Designing a minibinder against MraZ

The target is the transcriptional regulator MraZ from Actinomycetota.

Target sequence: MCGTQWRRRGGRVAELLGTHSYQLDPKGRVSLPSRFREAFADGAVLTLGQDGCLFCFPRAEWEVRSGEVRNPPLSDAEGRAYARMFFGKAEAVELDSQGRLLIPQRLRSELGIRKEVVVLGVFDRMEIWDKDAHGRYEQSHGGAYQAGTLEPGTR

Starting binder: MLRYASPEERRMMARYSLRQARKYRRKARRARRSGKRDAARDYYRRYRDFLQFYQAYLFYKANQ

The predicted pose of the binder on its target:
């Protein structure tokens, strides 16, 4: 039995878990936890996340996720705006031979990502945060778990 | 993503995300009642993702 694998269509789904602190190297590369590297072996797509972080999808998950927003009706101005932001800011990247991921300078500049970063797994994607920005987000949203959202099994 | 859009673009994206969240919440509830657990889980994931976008918009707006 493999408790870290999930099977829905007979295939394996990447399990991206945990929070990790790293520093970018001078070129803007971040080393991935070894458990994450297989998930990104076929490439990754970086895009701007909703909370001021980068979303990093394995290629296969990107195909699923992008299908949700792809090709809105031409009359749907709201859908077009969402799709432009979703796809227009995305960049495909690949791991290097050392398991490092280059974060393009454009994306680092747009999000204010500096040397210290937080990499966290969110099951089917990875998030990359500037460390200070992640801390501010947690401070601003830590109360949501206490005020209105309970952990499973406590409601 | 939000800080790089105009105020109007942010509003449009937020309206879309809320509309999509409501749509997928309904689809998830219907699938669950019909015993279609895999479909319900997928719809709920989509609901959650769009709702998170909308909630990020509300937070961003409140802190301008």
């Amino acid at each position: 039995m493999c408790g870290t694998q999930w099977r829905r269509r007979g295939g394996r789904v990447a399990e991206l878990l945990g929070t990790h602190s790293y520093q970018l190297d001078p070129k803007g590369r971040v080393s991935l936890p070894s458990r994450f590297r297989e998930a990104f072996a076929d490439g990754a797509v970086l895009t701007l996340g909703q909370d001021g972080c980068l979303f990093c999808f394995p290629r296969a998950e990107w195909e699923v996720r992008s299908g949700e927003v792809r090709n809105p009706p031409l009359s749907d101005a709201e859908g077009r705006a969402y799709a432009r932001m979703f796809f227009g800011k995305a960049e495909a990247v690949e791991l290097d031979s050392q398991g490092r991921l280059l974060i393009p300078q454009r994306l680092r500049s747009e999000l204010g990502i500096r040397k210290e970063v937080v990499v966290l797994g969110v099951f089917d994607r990875m998030e990359i945060w500037d460390k200070d920005a992640h801390g501010r987000y947690e401070q601003s949203h830590g109360g949501a778990y206490q005020a209105g959202t309970l952990e499973p099994g406590t409601r | 993503m939000l800080r790089y859009a105009s105020p109007e673009e942010r509003r449009m994206m937020a309206r879309y995300s809320l509309r999509q969240a409501r749509k997928y919440r309904r689809k998830a509830r219907r699938a669950r009642r019909s015993g279609k657990r895999d479909a319900a889980r997928d719809y709920y994931r989509r609901y959650r993702d769009f709702l998170q976008f909308y909630q990020a918009y509300l937070f961003y707006k409140a802190n301008q």

Every structure and binding outcome here is a prediction, with no experimental measurement behind it.

The first trial makes M1R and R3Q, and the predicted effect on binding is detrimental. The binder's Met1, in the N-terminal loop, rests on target Leu48 and Met85 and forms a backbone hydrogen bond with target Gly49, while binder Arg3 has no stable partner. The variant cannot be placed reliably, perhaps because a charged arginine suits that nonpolar patch poorly. The starting design remains the template, the best design so far.

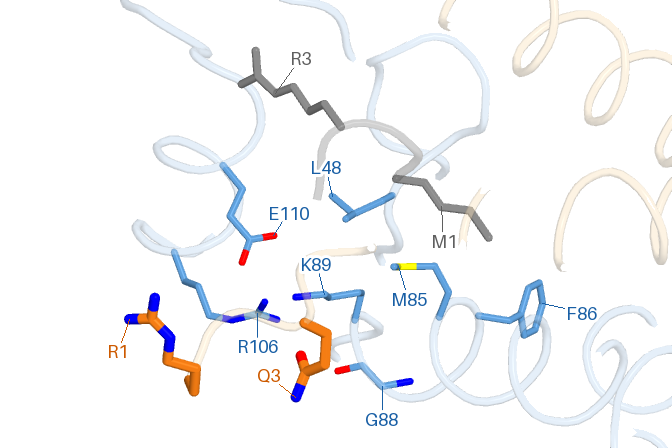
M1R and R3Q overlaid on the earlier pose near target Leu48, Met85 and Glu110, with old side chains gray, new ones orange and target residues blue. The close-ups each come from a single predicted structure, whose polar contacts are dashed; some don't hold up in repeat predictions, and the text doesn't count them.

The pair A5Y and Q20K, compared with the template, is predicted to enhance affinity. Binder Ala5 only grazes target Met85, whereas the larger tyrosine lies against it, plausibly burying more nonpolar surface. The new Lys20 in helix 1 just reaches target Glu68. The pose also shifts: binder Tyr16 gains a hydrogen bond to the Glu68 backbone, while binder Met1 loses its bond to Gly49 and Phe59 leaves target His141. Both edits enter the template.

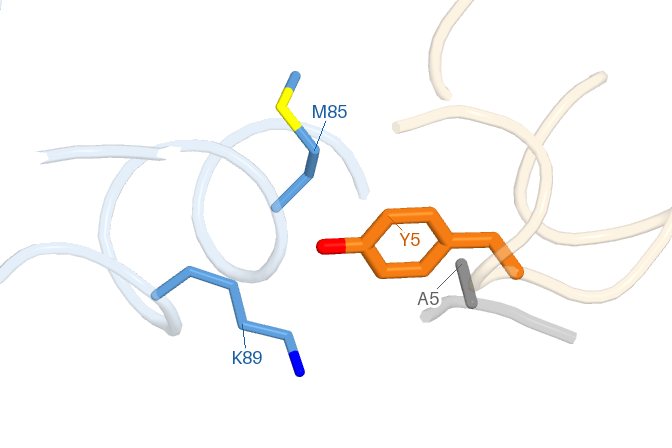
A5Y beside target Met85 and Lys89.

With K20N and Y24R, the binder is expected to hold the target less firmly. Both helix 1 positions only brush target Glu68, and the variant has no dependable pose. Such light contacts do not explain the loss. The template stays.

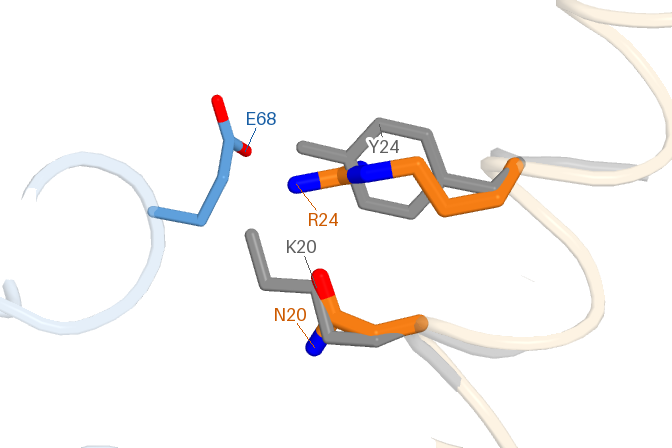
Y24R and K20N overlaid on the earlier pose near target Glu68.

As a result of Y5N and Y16H, predicted affinity falls sharply. Binder Tyr5 covers target Met85, and Tyr16 in helix 1 lies across target Glu78, Gly79 and Tyr82 besides bonding to Glu68. No convincing pose emerges, possibly because both smaller, polar replacements cover these surfaces poorly. Neither is kept.

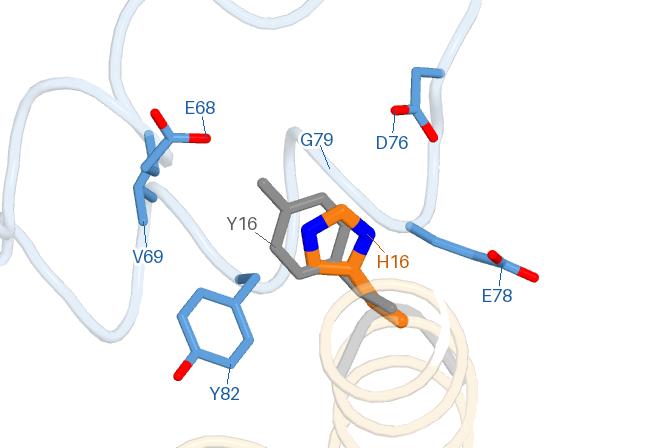
Y16H overlaid on the earlier pose among target Glu68, Glu78, Gly79 and Tyr82.

The variant with E9R, K23Y and F53M is expected to bind far less avidly than the template. Of the three binder residues, only Phe53 in helix 2 steadily meets the target, at Tyr82 and Met85. A flexible methionine may be a poor substitute for its flat ring, though the variant's pose is too uncertain to tell. The template is unchanged.

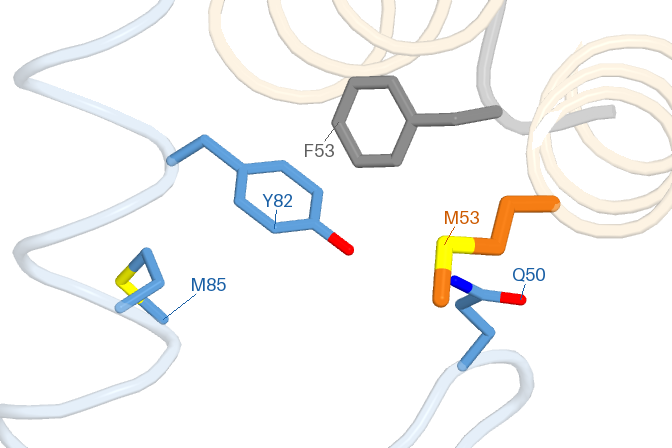
F53M near target Gln50, Tyr82 and Met85.

The modelled effect of Y4H, R15H, Y16H and R48I is strongly detrimental. Binder Tyr4 hydrogen-bonds to the backbone of target Glu110, Arg15 forms a salt bridge with target Glu78, and Arg48 has no lasting contact. Histidine is shorter than arginine and mostly neutral, so it probably cannot keep that bridge, and Tyr16 is again replaced. The variant finds no reliable pose and is dropped.

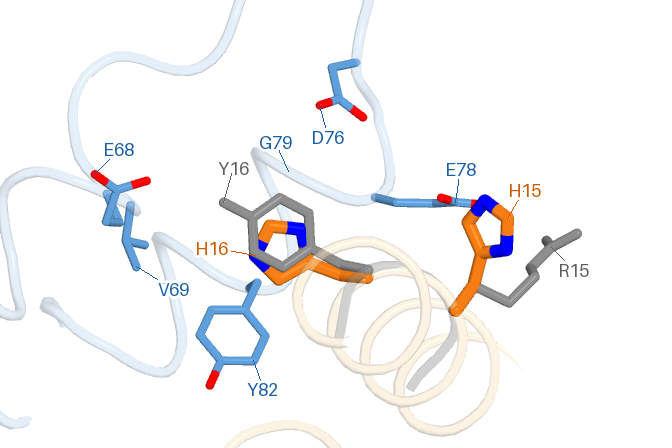
Y16H and R15H overlaid on the earlier pose near target Glu68, Glu78 and Tyr82.

Together, M12L and A56S are predicted to raise affinity. Binder Leu12 in helix 1 touches target Ala77, Glu78 and Ala81 just as methionine does, and Ser56 in helix 2 skims target Gln50 just as alanine does. The contacts leave the gain unexplained, although the less flexible leucine may cost less to fix in place. Both edits are carried forward.

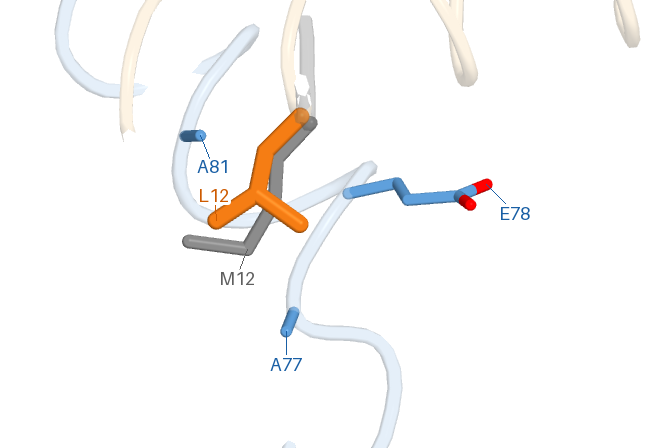
M12L against target Ala77, Glu78 and Ala81.

With L12I and D49N, the modelled binder holds the target much less firmly. Isoleucine branches close to the backbone, which may suit the helix and the surface around target Ala81 less well than leucine. Asparagine removes the charge behind the salt bridge from binder Asp49, in helix 2, to target Arg65. The pose is uncertain, and this trial cannot separate the edits. Both are set aside.

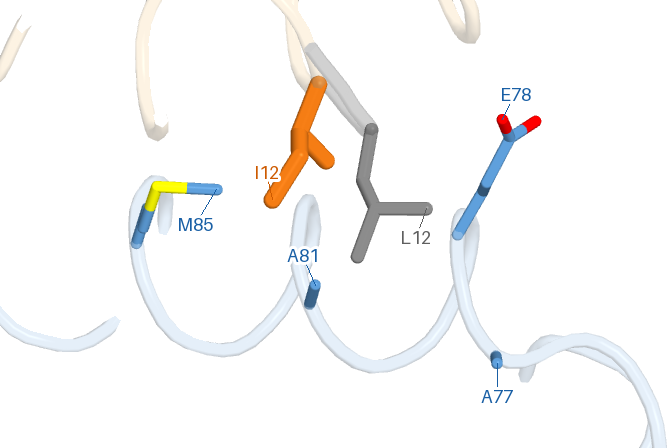
L12I near target Ala77, Glu78, Ala81 and Met85.

As a result of M1R, L12I, R45L and F50H, computed affinity drops steeply. In helix 2, removing binder Arg45 might relieve repulsion from target Arg65, but Phe50, which lies on target Glu68 and Tyr82, becomes smaller and more polar. The other two edits again disturb nonpolar contacts. No trustworthy pose results, and the template stands.

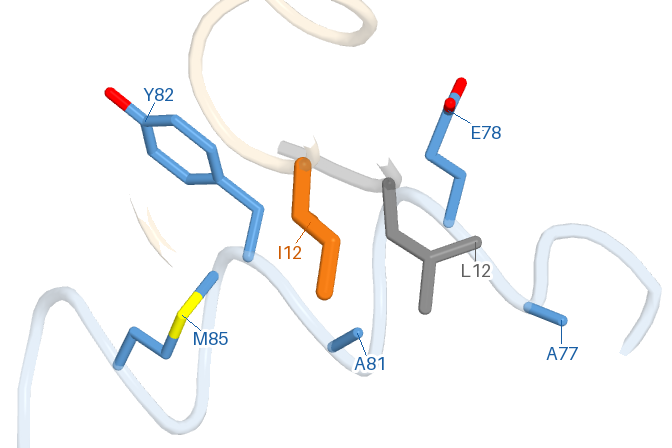
L12I beside target Ala77, Glu78, Ala81 and Tyr82.

The variant with M1F, L2W and A28S is predicted to bind more avidly than the template. Binder Phe1 keeps methionine's contacts with target Leu48 and Met85 and adds target Gln50, against which binder Ser56 now settles too. Binder positions 2 and 28 have no steady contact before or after, so the broad ring at position 1 is the likeliest, though unproven, cause. All three edits join the template.

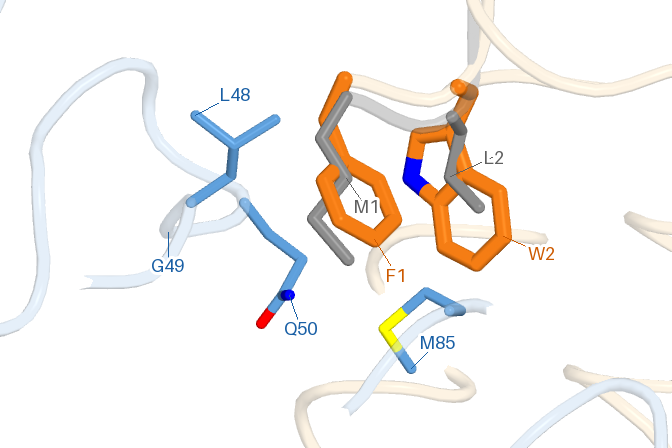
M1F and L2W near target Leu48, Gly49, Gln50 and Met85.

The predicted effect of Y16A, R19K, Y47L and F53M is severely detrimental. The binder gives up the rings of Tyr16 and Phe53, both of which lie on target Tyr82. Its Arg19 in helix 1 bridges target Asp76 and Glu78, which lysine's single amino group may do less well, while its Tyr47 has no regular partner. The variant lacks a credible pose and is discarded.

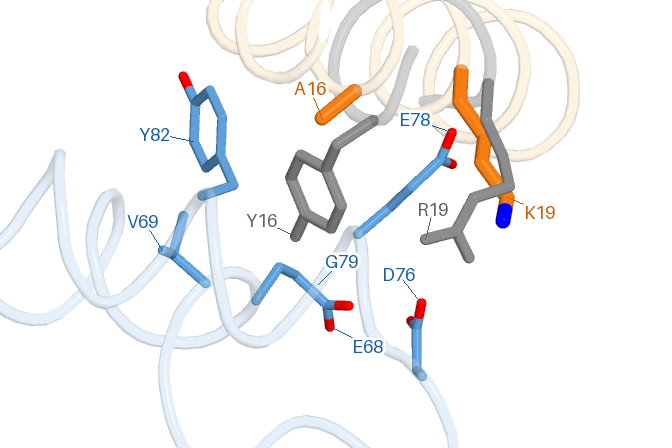
Y16A and R19K near target Asp76, Glu78, Gly79 and Tyr82.

The set Y5A, Y16F, D49A and Q52F is predicted to reduce affinity greatly. Binder Phe16 keeps tyrosine's packing and adds target Val69, but Ala5 hardly reaches target Met85, Ala49 loses the bridge to target Arg65, and position 52 stays out of contact. The pose shifts, parting binder Arg45 from its salt bridge with target Glu61 (and from the repulsive Arg65), and binder Phe53 from Met85. Thinner cover over Met85 may contribute to the loss. The template is retained.

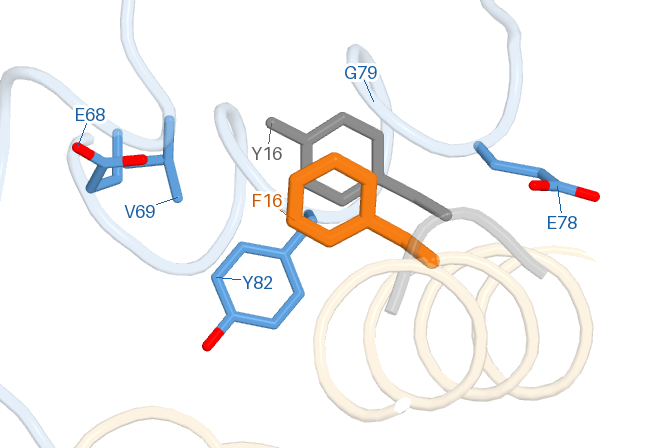
Y16F among target Glu68, Val69, Glu78, Gly79 and Tyr82.

With F1V and D49E, the binder is expected to grip the target less firmly. Its small Val1 reaches only target Leu48, giving up Gln50 and Met85. Binder Tyr4 now touches Leu48, but Ser56 loses its packing on Gln50. Binder Glu49 keeps the bridge to target Arg65 yet brings its negative charge near target Asp124. Lost packing and repulsion could both matter, and neither edit is kept.

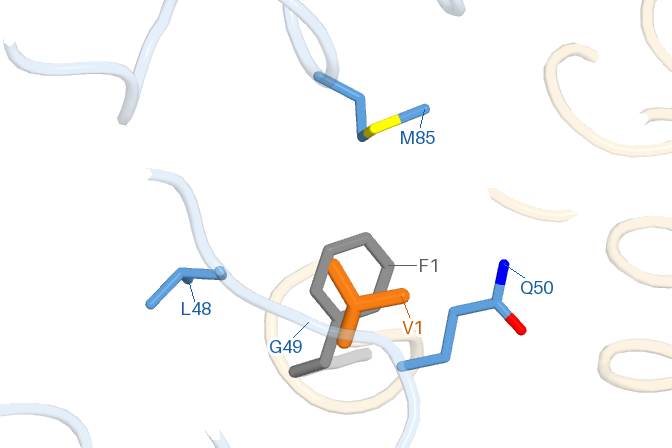
F1V near target Leu48, Gly49, Gln50 and Met85.

As a result of Y16F, S17F, R19N and R48W, predicted affinity decreases greatly. The short, neutral Asn19 cannot replace the binder's salt bridges to target Asp76 and Glu78. Binder position 16 loses its hydroxyl, and a bulky Phe17 may crowd target Tyr82, which serine only grazes. Binder Arg48 has no contact to lose. The pose is unresolved, and the template stays.

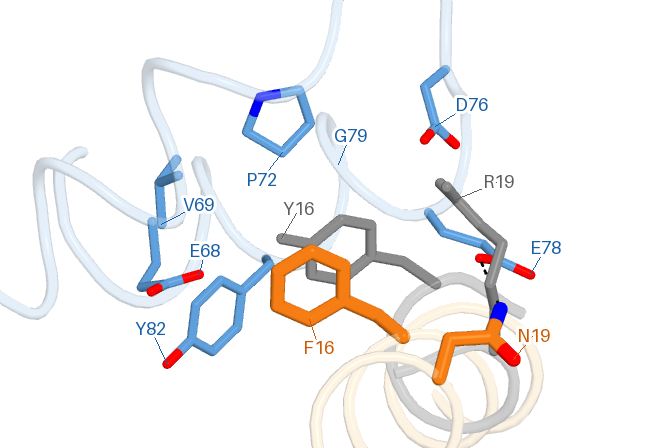
Y16F and R19N near target Asp76, Glu78, Gly79 and Tyr82.

The variant with Y16T and F50T is expected to bind much less avidly than the template. Both binder rings lie against target Tyr82, and threonine is probably too short to replace either, as well as being a weaker helix former. The variant cannot be positioned with confidence and is not adopted.

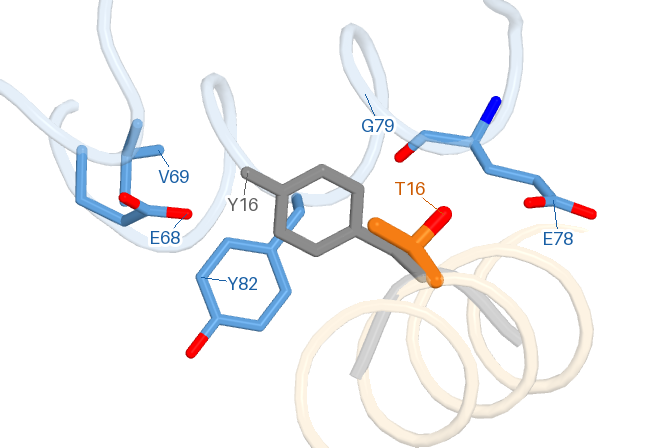
Y16T overlaid on the earlier pose near target Glu78, Gly79 and Tyr82.

The computed effect of R3E, Y4L, S34A and D49N is favorable. Binder Leu4 still lies against target Glu110 but lacks tyrosine's hydrogen bond, Asn49 only brushes target Arg65, and binder positions 3 and 34 make no steady contact. The contacts do not explain the gain. They do suggest that the Arg65 bridge is dispensable, which points toward L12I in the earlier loss with L12I and D49N. All four edits are kept.

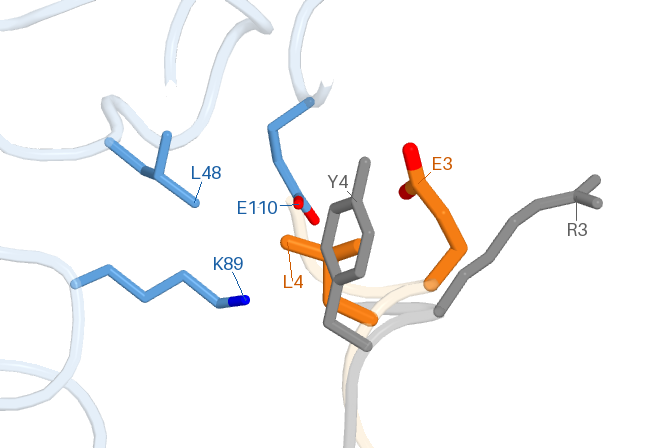
Y4L and R3E near target Leu48, Lys89 and Glu110.

This design is the best overall, with a confidently modelled interface and much stronger predicted binding than the start.

Final binder: FWELYSPEERRLMARYSLRKARKYRRKSRRARRAGKRDAARDYYRRYRNFLQFYQSYLFYKANQ

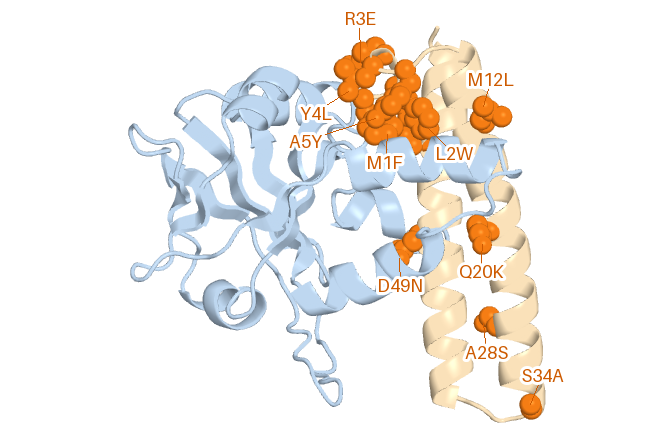
The final complex, with the target pale blue, the binder pale orange and side chains that differ from the start shown as orange spheres.

The predictions favor a binder that covers target Tyr82, Met85 and Leu48 with large, mostly aromatic side chains. Binder Phe1 and Tyr5 do this from the loop, Met13 and Tyr16 from helix 1, and Phe50 and Phe53 from helix 2, with Leu12 against target Ala81. Around them, binder Arg15 and Arg19 meet the target's acidic Asp76 and Glu78 patch, and Arg45 and Arg46 pair with target Glu61 and Glu68. Binder position 4 can do without its hydrogen bond, and position 49 without its charge.

The predictions disfavor arginine or valine at binder position 1, isoleucine at 12, replacing Arg19, and shrinking or removing the rings at 5, 50 and 53. Every variant that replaces Tyr16, even with phenylalanine, is predicted to bind far more weakly. Since edits always come in groups, each of these preferences remains an inference.